# Designing a minibinder against phosphatidylglycerophosphatase A

The target is phosphatidylglycerophosphatase A from Bacillaceae.

Target sequence: MNNQQDLYLAAKTALSDRGVDLNELAILVCNAQRKHNPDITEEIAMHHINSVLKKREIQHAILTGIALDVAAEQKLLPEPLLGIIERDEGLYGVDETLAMSITGCYGSIASSNFGYFDITKPGIIGLYNDKKAKPGEVHTFLDDILCSIVAASCSRLAHRNG

Starting binder sequence: HRLSKEKRKAAINIILAIVRGLKRGEIRYDMEQISKYNFAIDDNLDNEGISKEDKEMFEEIDFIMQYGDVYDPKNLRRIERLLLKALKN

Computed backbone of the complex, before any changes:
Amino acid sequence: MNNQQDLYLAAKTALSDRGVDLNELAILVCNAQRKHNPDITEEIAMHHINSVLKKREIQHAILTGIALDVAAEQKLLPEPLLGIIERDEGLYGVDETLAMSITGCYGSIASSNFGYFDITKPGIIGLYNDKKAKPGEVHTFLDDILCSIVAASCSRLAHRNG
Amino acid sequence: HRLSKEKRKAAINIILAIVRGLKRGEIRYDMEQISKYNFAIDDNLDNEGISKEDKEMFEEIDFIMQYGDVYDPKNLRRIERLLLKALKN
């Protein structure tokens, strides 16, 4: 049973299993776009988020990054990789490279938006960044994935208006 | 409907160029082509005024592009035929 719905559902389930509320991402999209799209609603933002999640390359990136975070939490990765991912080491750029495969699906504007969200860490993205009080949880890839989904959604909105 | 008709024609020509380039072995389906395709297909599928006929066409193209083998000549020929028929419209 290989079809569009299986991968879409798998990606959304993987996000939900990590505690991601897509409605919170819709708020971030709205906040980022309101000056350029004064009629933006959370419903419109959610449409764009869901459209982003329907792209095969984005589904693959989400599943891969979450699988690596989960494997690190379960100590299923060998050293030195386990420690690198658990500590979210600054010179480990693979999580950002994976996230840029998401923004690359929507061009250079999405890549610029990714940088903004990765630096500012607004809303739910900052919440995952502050999760050091939950021992054993690893969000090395998830943080960048969420930035990328928001950035790609913003790129879709900017394209429609331009 | 003028902007919608212009976006429709632009999307058809962009996707047709990609499909022909893939069919001829002149390009690979890399990030540049994925991005061009995504904007082209999204411009039409997000258009609330799209005709039922056009919506069904773009949905079939997108199904092939998202879940089919984009290097399979049968898939590329199917998309090309759909787009050429649409250009006569």

All structures and binding outcomes here are computed predictions, not experimental measurements.

## Trial 1

With Lys7 to Gln, Asn38 to Ala and Phe39 to Glu, the binder is predicted to hold the target far less firmly. The starting design remains the parent, the best design so far. Its helix 2 carries Asn38, which hydrogen-bonds to the target's Cys105 backbone, and Phe39, which rests against target Tyr106 and His159. Lys7 only grazes target Arg160. The variant has no reliable placement, plausibly because alanine cannot make that bond and glutamate puts charge where a ring fitted.

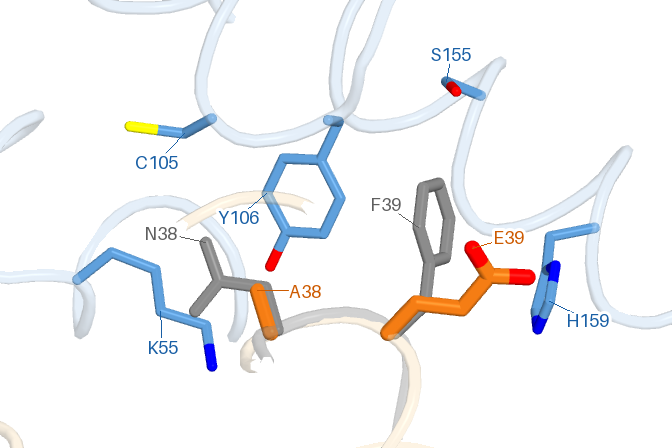
Asn38 to Ala and Phe39 to Glu overlaid on the parent's pose, with old side chains gray, new ones orange and target residues, including Cys105, Tyr106 and His159, blue. In every panel, a dashed line is a polar contact in that particular model; only those that persist from model to model count as bonds in the text.

## Trial 2

The variant with Phe39 to Ile, Asp46 to Ala and Tyr67 to Phe is dropped: predicted binding is far worse. In the parent, Asp46 hydrogen-bonds to target His47 and forms a salt bridge with Arg156, while Tyr67 on helix 3 bonds to the target's Gln4 backbone. A ring, a charge and a hydroxyl disappear together, and no clear complex emerges to show which matters most.

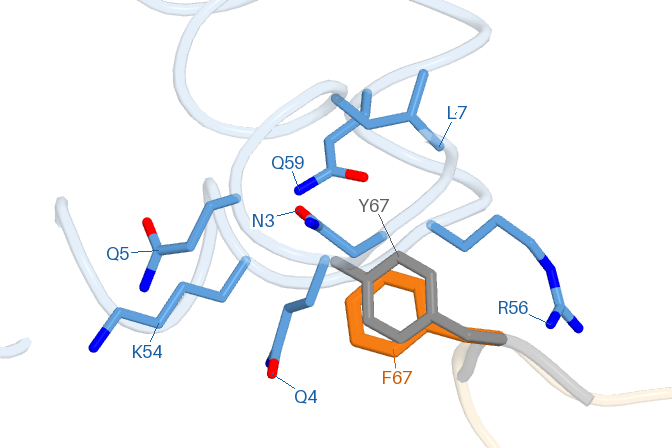
Tyr67 to Phe overlaid on the parent's pose, near target Asn3 and Gln4.

## Trial 3

The variant with Asn38 to Trp and Gln66 to Tyr shows greatly reduced predicted binding. Both original residues lie against target Lys55 and hydrogen-bond to target backbone, at Cys105 and Arg56 respectively. Bulky rings may not fit these polar sites, though the variant's position is too uncertain to tell.

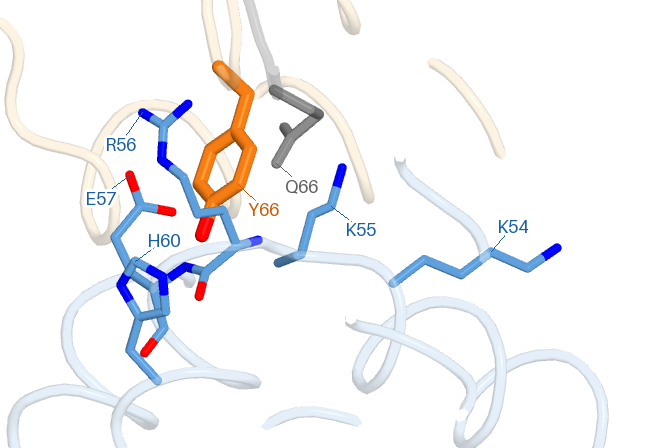
Gln66 to Tyr overlaid on the parent's pose, near target Lys55 and Arg56.

## Trial 4

With Asp42 to Tyr and Asp46 to Glu, the binder's modelled hold is much weaker. The parent's Asp42 forms salt bridges with target Lys55 and Arg156 and a hydrogen bond with Tyr106. Tyrosine removes the charge suited to this basic patch, while glutamate lengthens the neighbouring acid. Either could explain why no dependable binding arrangement appears.

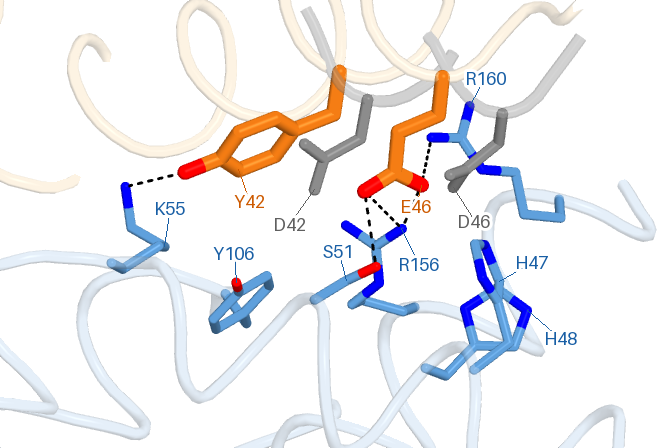
Asp42 to Tyr and Asp46 to Glu, with target His47, Lys55, Tyr106 and Arg156.

## Trial 5

The variant with Tyr29 to Phe, Asn38 to Leu and Asp42 to Glu is dropped, with far worse predicted binding and no trustworthy placement. The parent's Tyr29, in a loop, only brushes target Arg56 and Glu57. Leucine roughly preserves size at 38 and glutamate preserves charge at 42, so hydrogen bonding or exact reach may also matter.

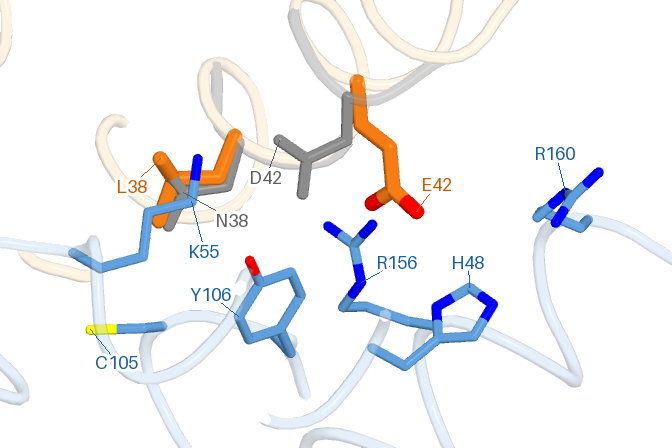
Asp42 to Glu and Asn38 to Leu overlaid on the parent's pose, near target Lys55, Tyr106 and Arg156.

## Trial 6

The variant with Met65 to Trp and Gly68 to Pro shows reduced predicted binding. In the parent, the Met65 backbone hydrogen-bonds to target Arg56, which Gly68 scarcely reaches. A large ring or a rigid proline could distort this end of helix 3, but the new contacts cannot be assigned.

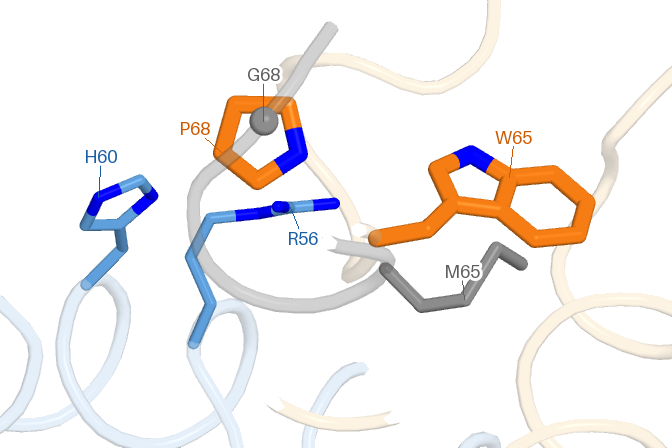
Met65 to Trp and Gly68 to Pro overlaid on the parent's pose, near target Arg56 and His60.

## Trial 7

With His1 to Phe, the binder is predicted to hold the target more firmly, and this variant becomes the parent. His1 has no lasting target contact, whereas Phe1 lies against target Arg160. An aromatic face suits arginine's flat, charged end.

Binder Asp46 also gains a salt bridge with Arg160, although binder Tyr67 loses its contact with target Asn3 and its bond to the Gln4 backbone. This lone change earns the credit, perhaps by steadying Arg160 beside the acid.

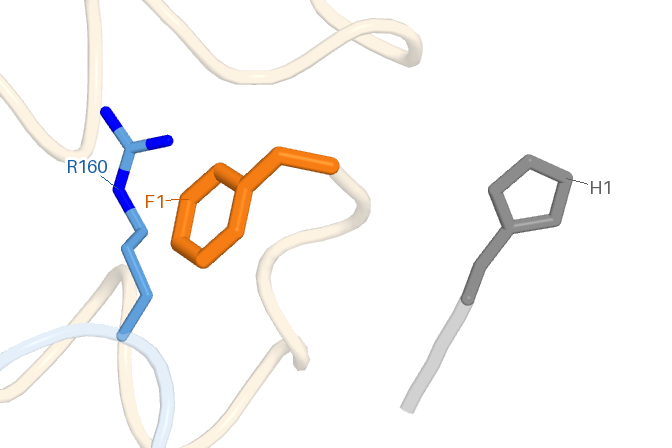
His1 to Phe beside target Arg160, with the old binder overlaid on the new pose.

## Trial 8

The variant with Asn38 to Lys, Asp42 to Leu and Phe63 to Asn is dropped: computed binding is far worse, with no settled position on the target. Adding a positive charge and removing an acid probably suits target Lys55 and Arg156 poorly. The parent's Phe63 makes no stable target contact, so any effect there may act through the fold.

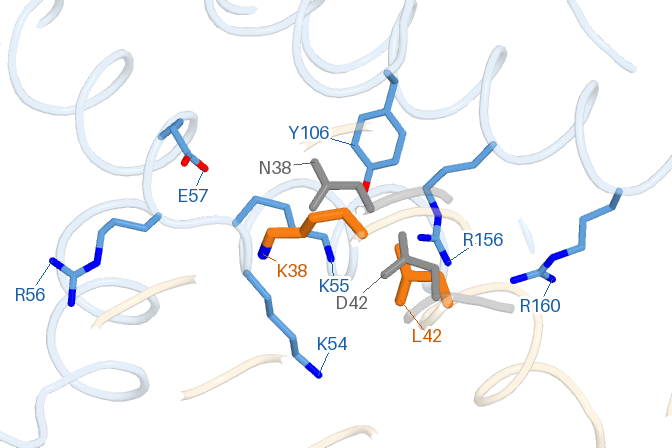
Asp42 to Leu and Asn38 to Lys overlaid on the parent's pose, near target Lys55, Tyr106 and Arg156.

## Trial 9

The variant with Gly68 to Ser and Ile79 to Ala shows improved predicted binding, and both changes carry forward. Neither loop position 68 nor position 79 in helix 4 steadily touches the target, before or after. However, binder Gln66 gains a hydrogen bond to the target's Lys54 backbone, and binder Tyr67 gains one to target Gln59. The end of helix 3 may settle differently, through either change.

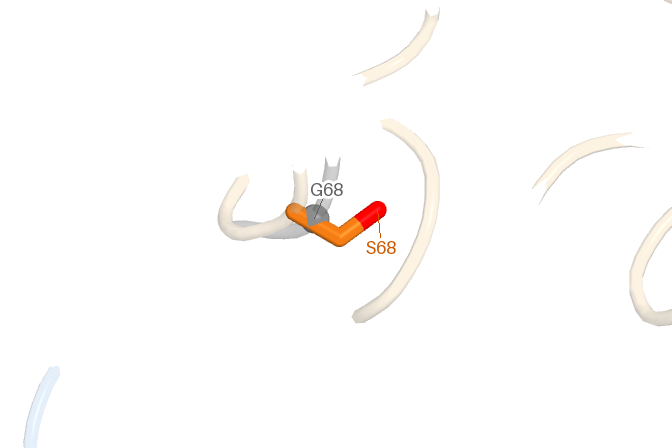
Gly68 to Ser, with no target residue close enough to draw.

## Trial 10

With Ala11 to Ser, Ser51 to Thr and Ala86 to Leu, the binder's predicted hold is firmer, making this the new parent. These positions lie in helix 1, a loop and helix 4, and none engages the target consistently in either design. The contacts do not explain the gain.

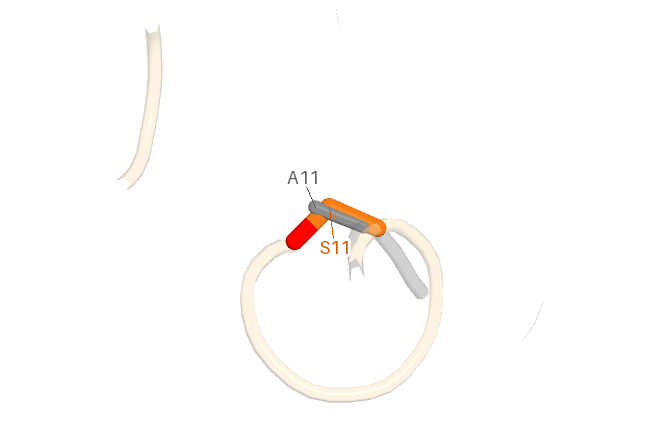
Ala11 to Ser, with no target residue within drawing range.

## Trial 11

The variant with Gln66 to Glu and Tyr67 to Arg is dropped for worse predicted binding. Glu66 retains the hydrogen bonds with target Arg56 but brings negative charge close to target Glu57. Arg67 bonds to target Gln59 and the Lys54 backbone, yet loses tyrosine's packing against Gln4, Leu7 and Arg56. Repulsion, lost packing or both may be responsible.

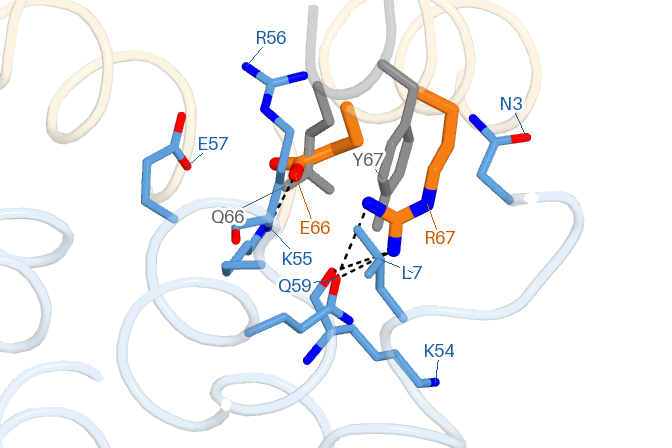
Gln66 to Glu and Tyr67 to Arg, with target Leu7, Lys54, Arg56, Glu57 and Gln59.

## Trial 12

The variant with Phe1 to Thr and Asn38 to Glu shows sharply reduced predicted binding and cannot be placed reliably. Threonine removes the ring beside target Arg160. Glutamate might seem a match for target Lys55, but the parent's Asn38 bonds to both that lysine and the Cys105 backbone. An amide can donate and accept hydrogen bonds, whereas a carboxylate only accepts, which may matter here.

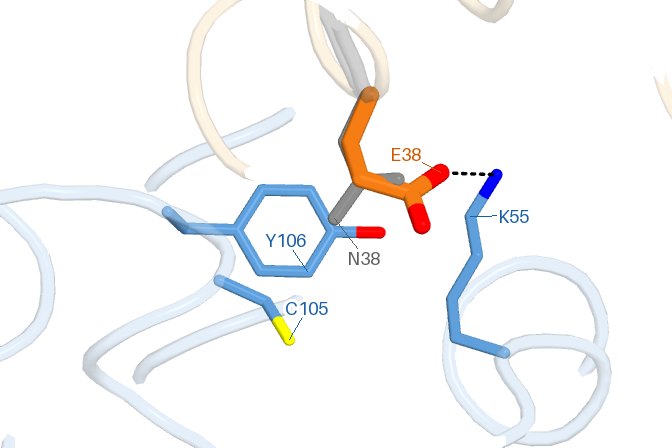
Asn38 to Glu, with target Lys55, Cys105 and Tyr106.

## Trial 13

With Ile34 to Arg, Ser35 to Val and Tyr67 to Asn, the binder is expected to hold far less firmly. Arg34 gains a salt bridge with target Glu57 but loses Cys105, and Val35 touches target Gly107 as well as Tyr106. Asn67 gives up tyrosine's contacts and merely skims target Arg56. Binder Met31, Asn38 and Gln66 also lose contacts, so the wider losses apparently outweigh the new charge pair.

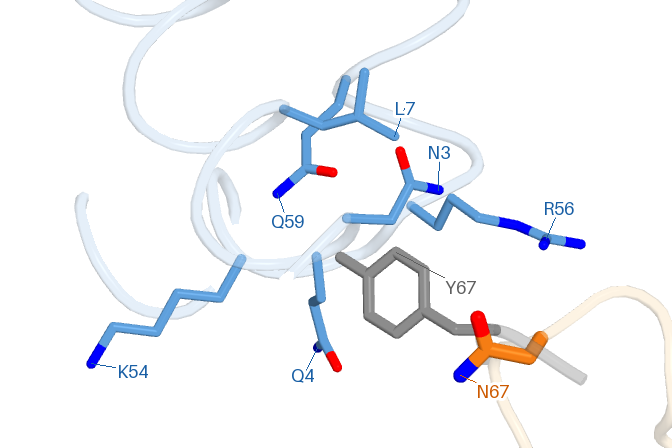
Tyr67 to Asn, with target Gln4, Leu7, Arg56 and Gln59.

## Trial 14

The variant with Ser35 to Ala, Lys36 to Gln and Ala79 to Ile is dropped, as modelled binding is worse. Ala35 meets target Tyr106 as serine does, and positions 36 and 79 still lack steady target contacts, leaving the loss unexplained. Restoring Ile79 may undo part of trial 9's gain, but neither trial isolates it.

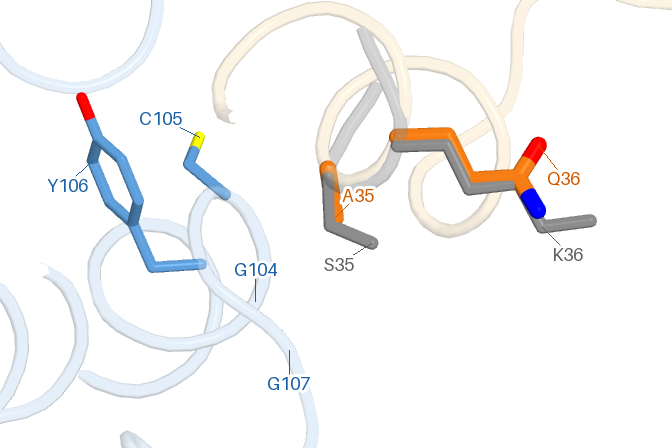
Ser35 to Ala and Lys36 to Gln, with target Gly104 through Gly107.

## Trial 15

The variant with Asn44 to Leu and Asn47 to Tyr shows reduced predicted binding. These positions, in helix 2 and the following loop, have no persistent target partner in either design. Binder Tyr67 even gains contact with target Asn3, so the interface offers no clear cause.

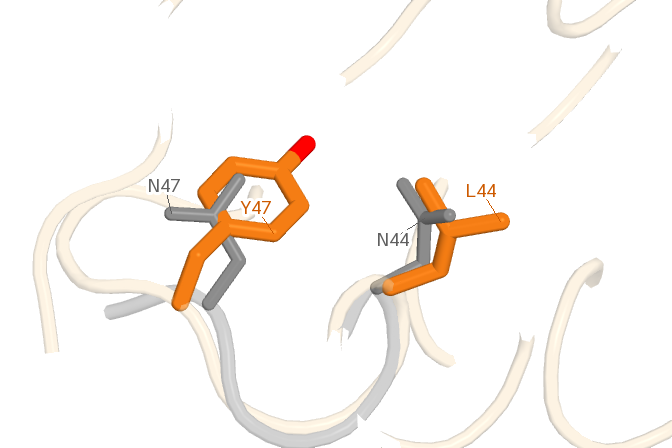
Asn44 to Leu and Asn47 to Tyr, with no target residue near enough to show.

## Trial 16

With Phe39 to Ser and Asp43 to His, the binder's computed hold is far weaker and its position uncertain. Serine cannot cover target Tyr106 and His159 as phenylalanine does. The parent's Asp43 hydrogen-bonds to His159 and pairs with target Arg160, and histidine lacks the negative charge for that pairing. Both losses plausibly contribute.

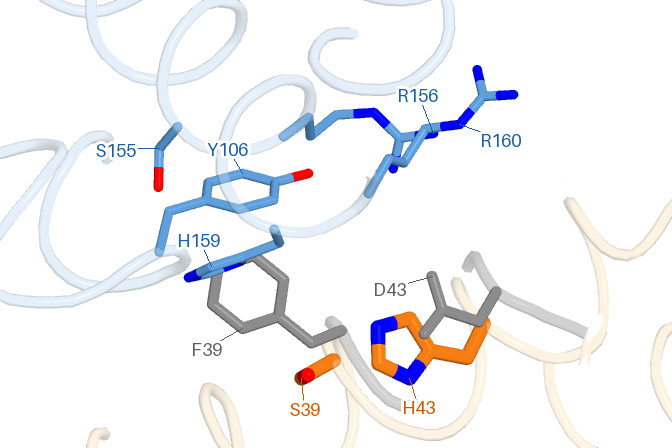
Phe39 to Ser and Asp43 to His, with target Tyr106, His159 and Arg160.

## Trial 17

The Ser35 to Thr variant is dropped: it is predicted to bind worse. Thr35 stays against target Tyr106 and adds a hydrogen bond to the Gly104 backbone, so an extra bond does not guarantee a gain. The contacts do not account for the loss, though threonine's branched side chain may sit less comfortably in this helix.

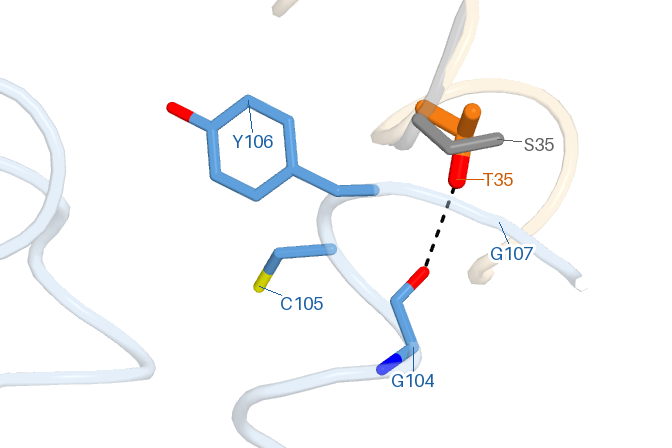
Ser35 to Thr, with target Gly104 and Tyr106.

## Trial 18

The variant with Phe1 to Trp, Met31 to Asn and Gln66 to Ala shows greatly reduced predicted binding. Trp1 still lies against target Arg160. Asn31 keeps target Gly104 but loses Cys105, and binder Ile34 loses target Glu57. Ala66 retains only the bond from its own backbone to target Arg56, giving up glutamine's contacts along Lys54 to Arg56. The shortened side chains are the likelier causes, though neither is tested alone.

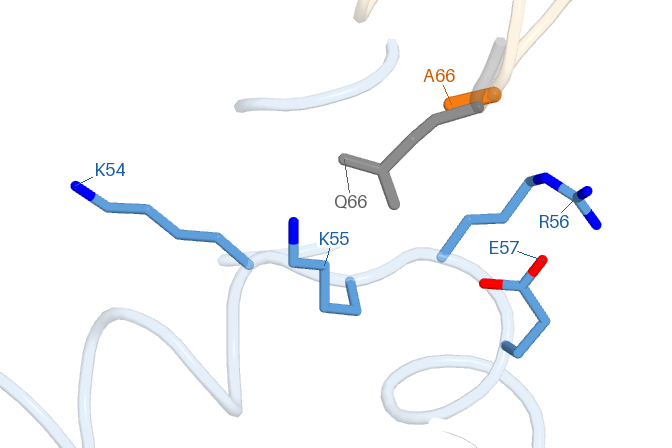
Gln66 to Ala, with target Lys54, Lys55 and Arg56.

## The final design and what the target favors

The best design comes from trial 10. It carries His1 to Phe, Ala11 to Ser, Ser51 to Thr, Gly68 to Ser, Ile79 to Ala and Ala86 to Leu, and is predicted to bind far better than the start, with a confidently modelled interface.

Final binder sequence: FRLSKEKRKASINIILAIVRGLKRGEIRYDMEQISKYNFAIDDNLDNEGITKEDKEMFEEIDFIMQYSDVYDPKNLRRAERLLLKLLKN

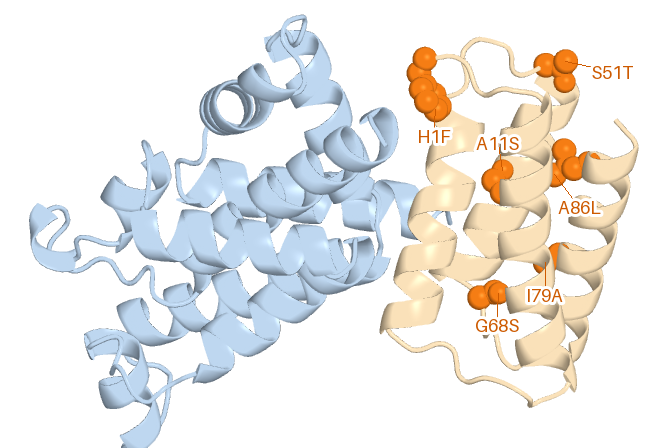
The final complex, with the target pale blue, the binder pale orange and side chains that differ from the start as orange spheres.

The predictions favor a binder whose helix 2 presents short acids, Asp42, Asp43 and Asp46, to the target's basic Lys55, Arg156 and Arg160. On the same helix, they favor a small amide at 38 for the target's Cys105 backbone, an aromatic ring at 39 for Tyr106 and His159, serine at 35, and nonpolar side chains at 31 and 34 against Cys105.

On helix 3, neutral Gln66 suits the target backbone near Glu57, while Tyr67 combines packing with a hydrogen bond to target Gln59. Phenylalanine at position 1, against target Arg160, is the only improvement traced to a single change. Most other preferences are inferred from grouped changes, including gains away from the interface.

The predictions argue against replacing binder Asn38, Phe39 or Asp42, even with similar residues, against branching at 35 or an acid at 66, and against trading broad packing for a new salt bridge or hydrogen bond.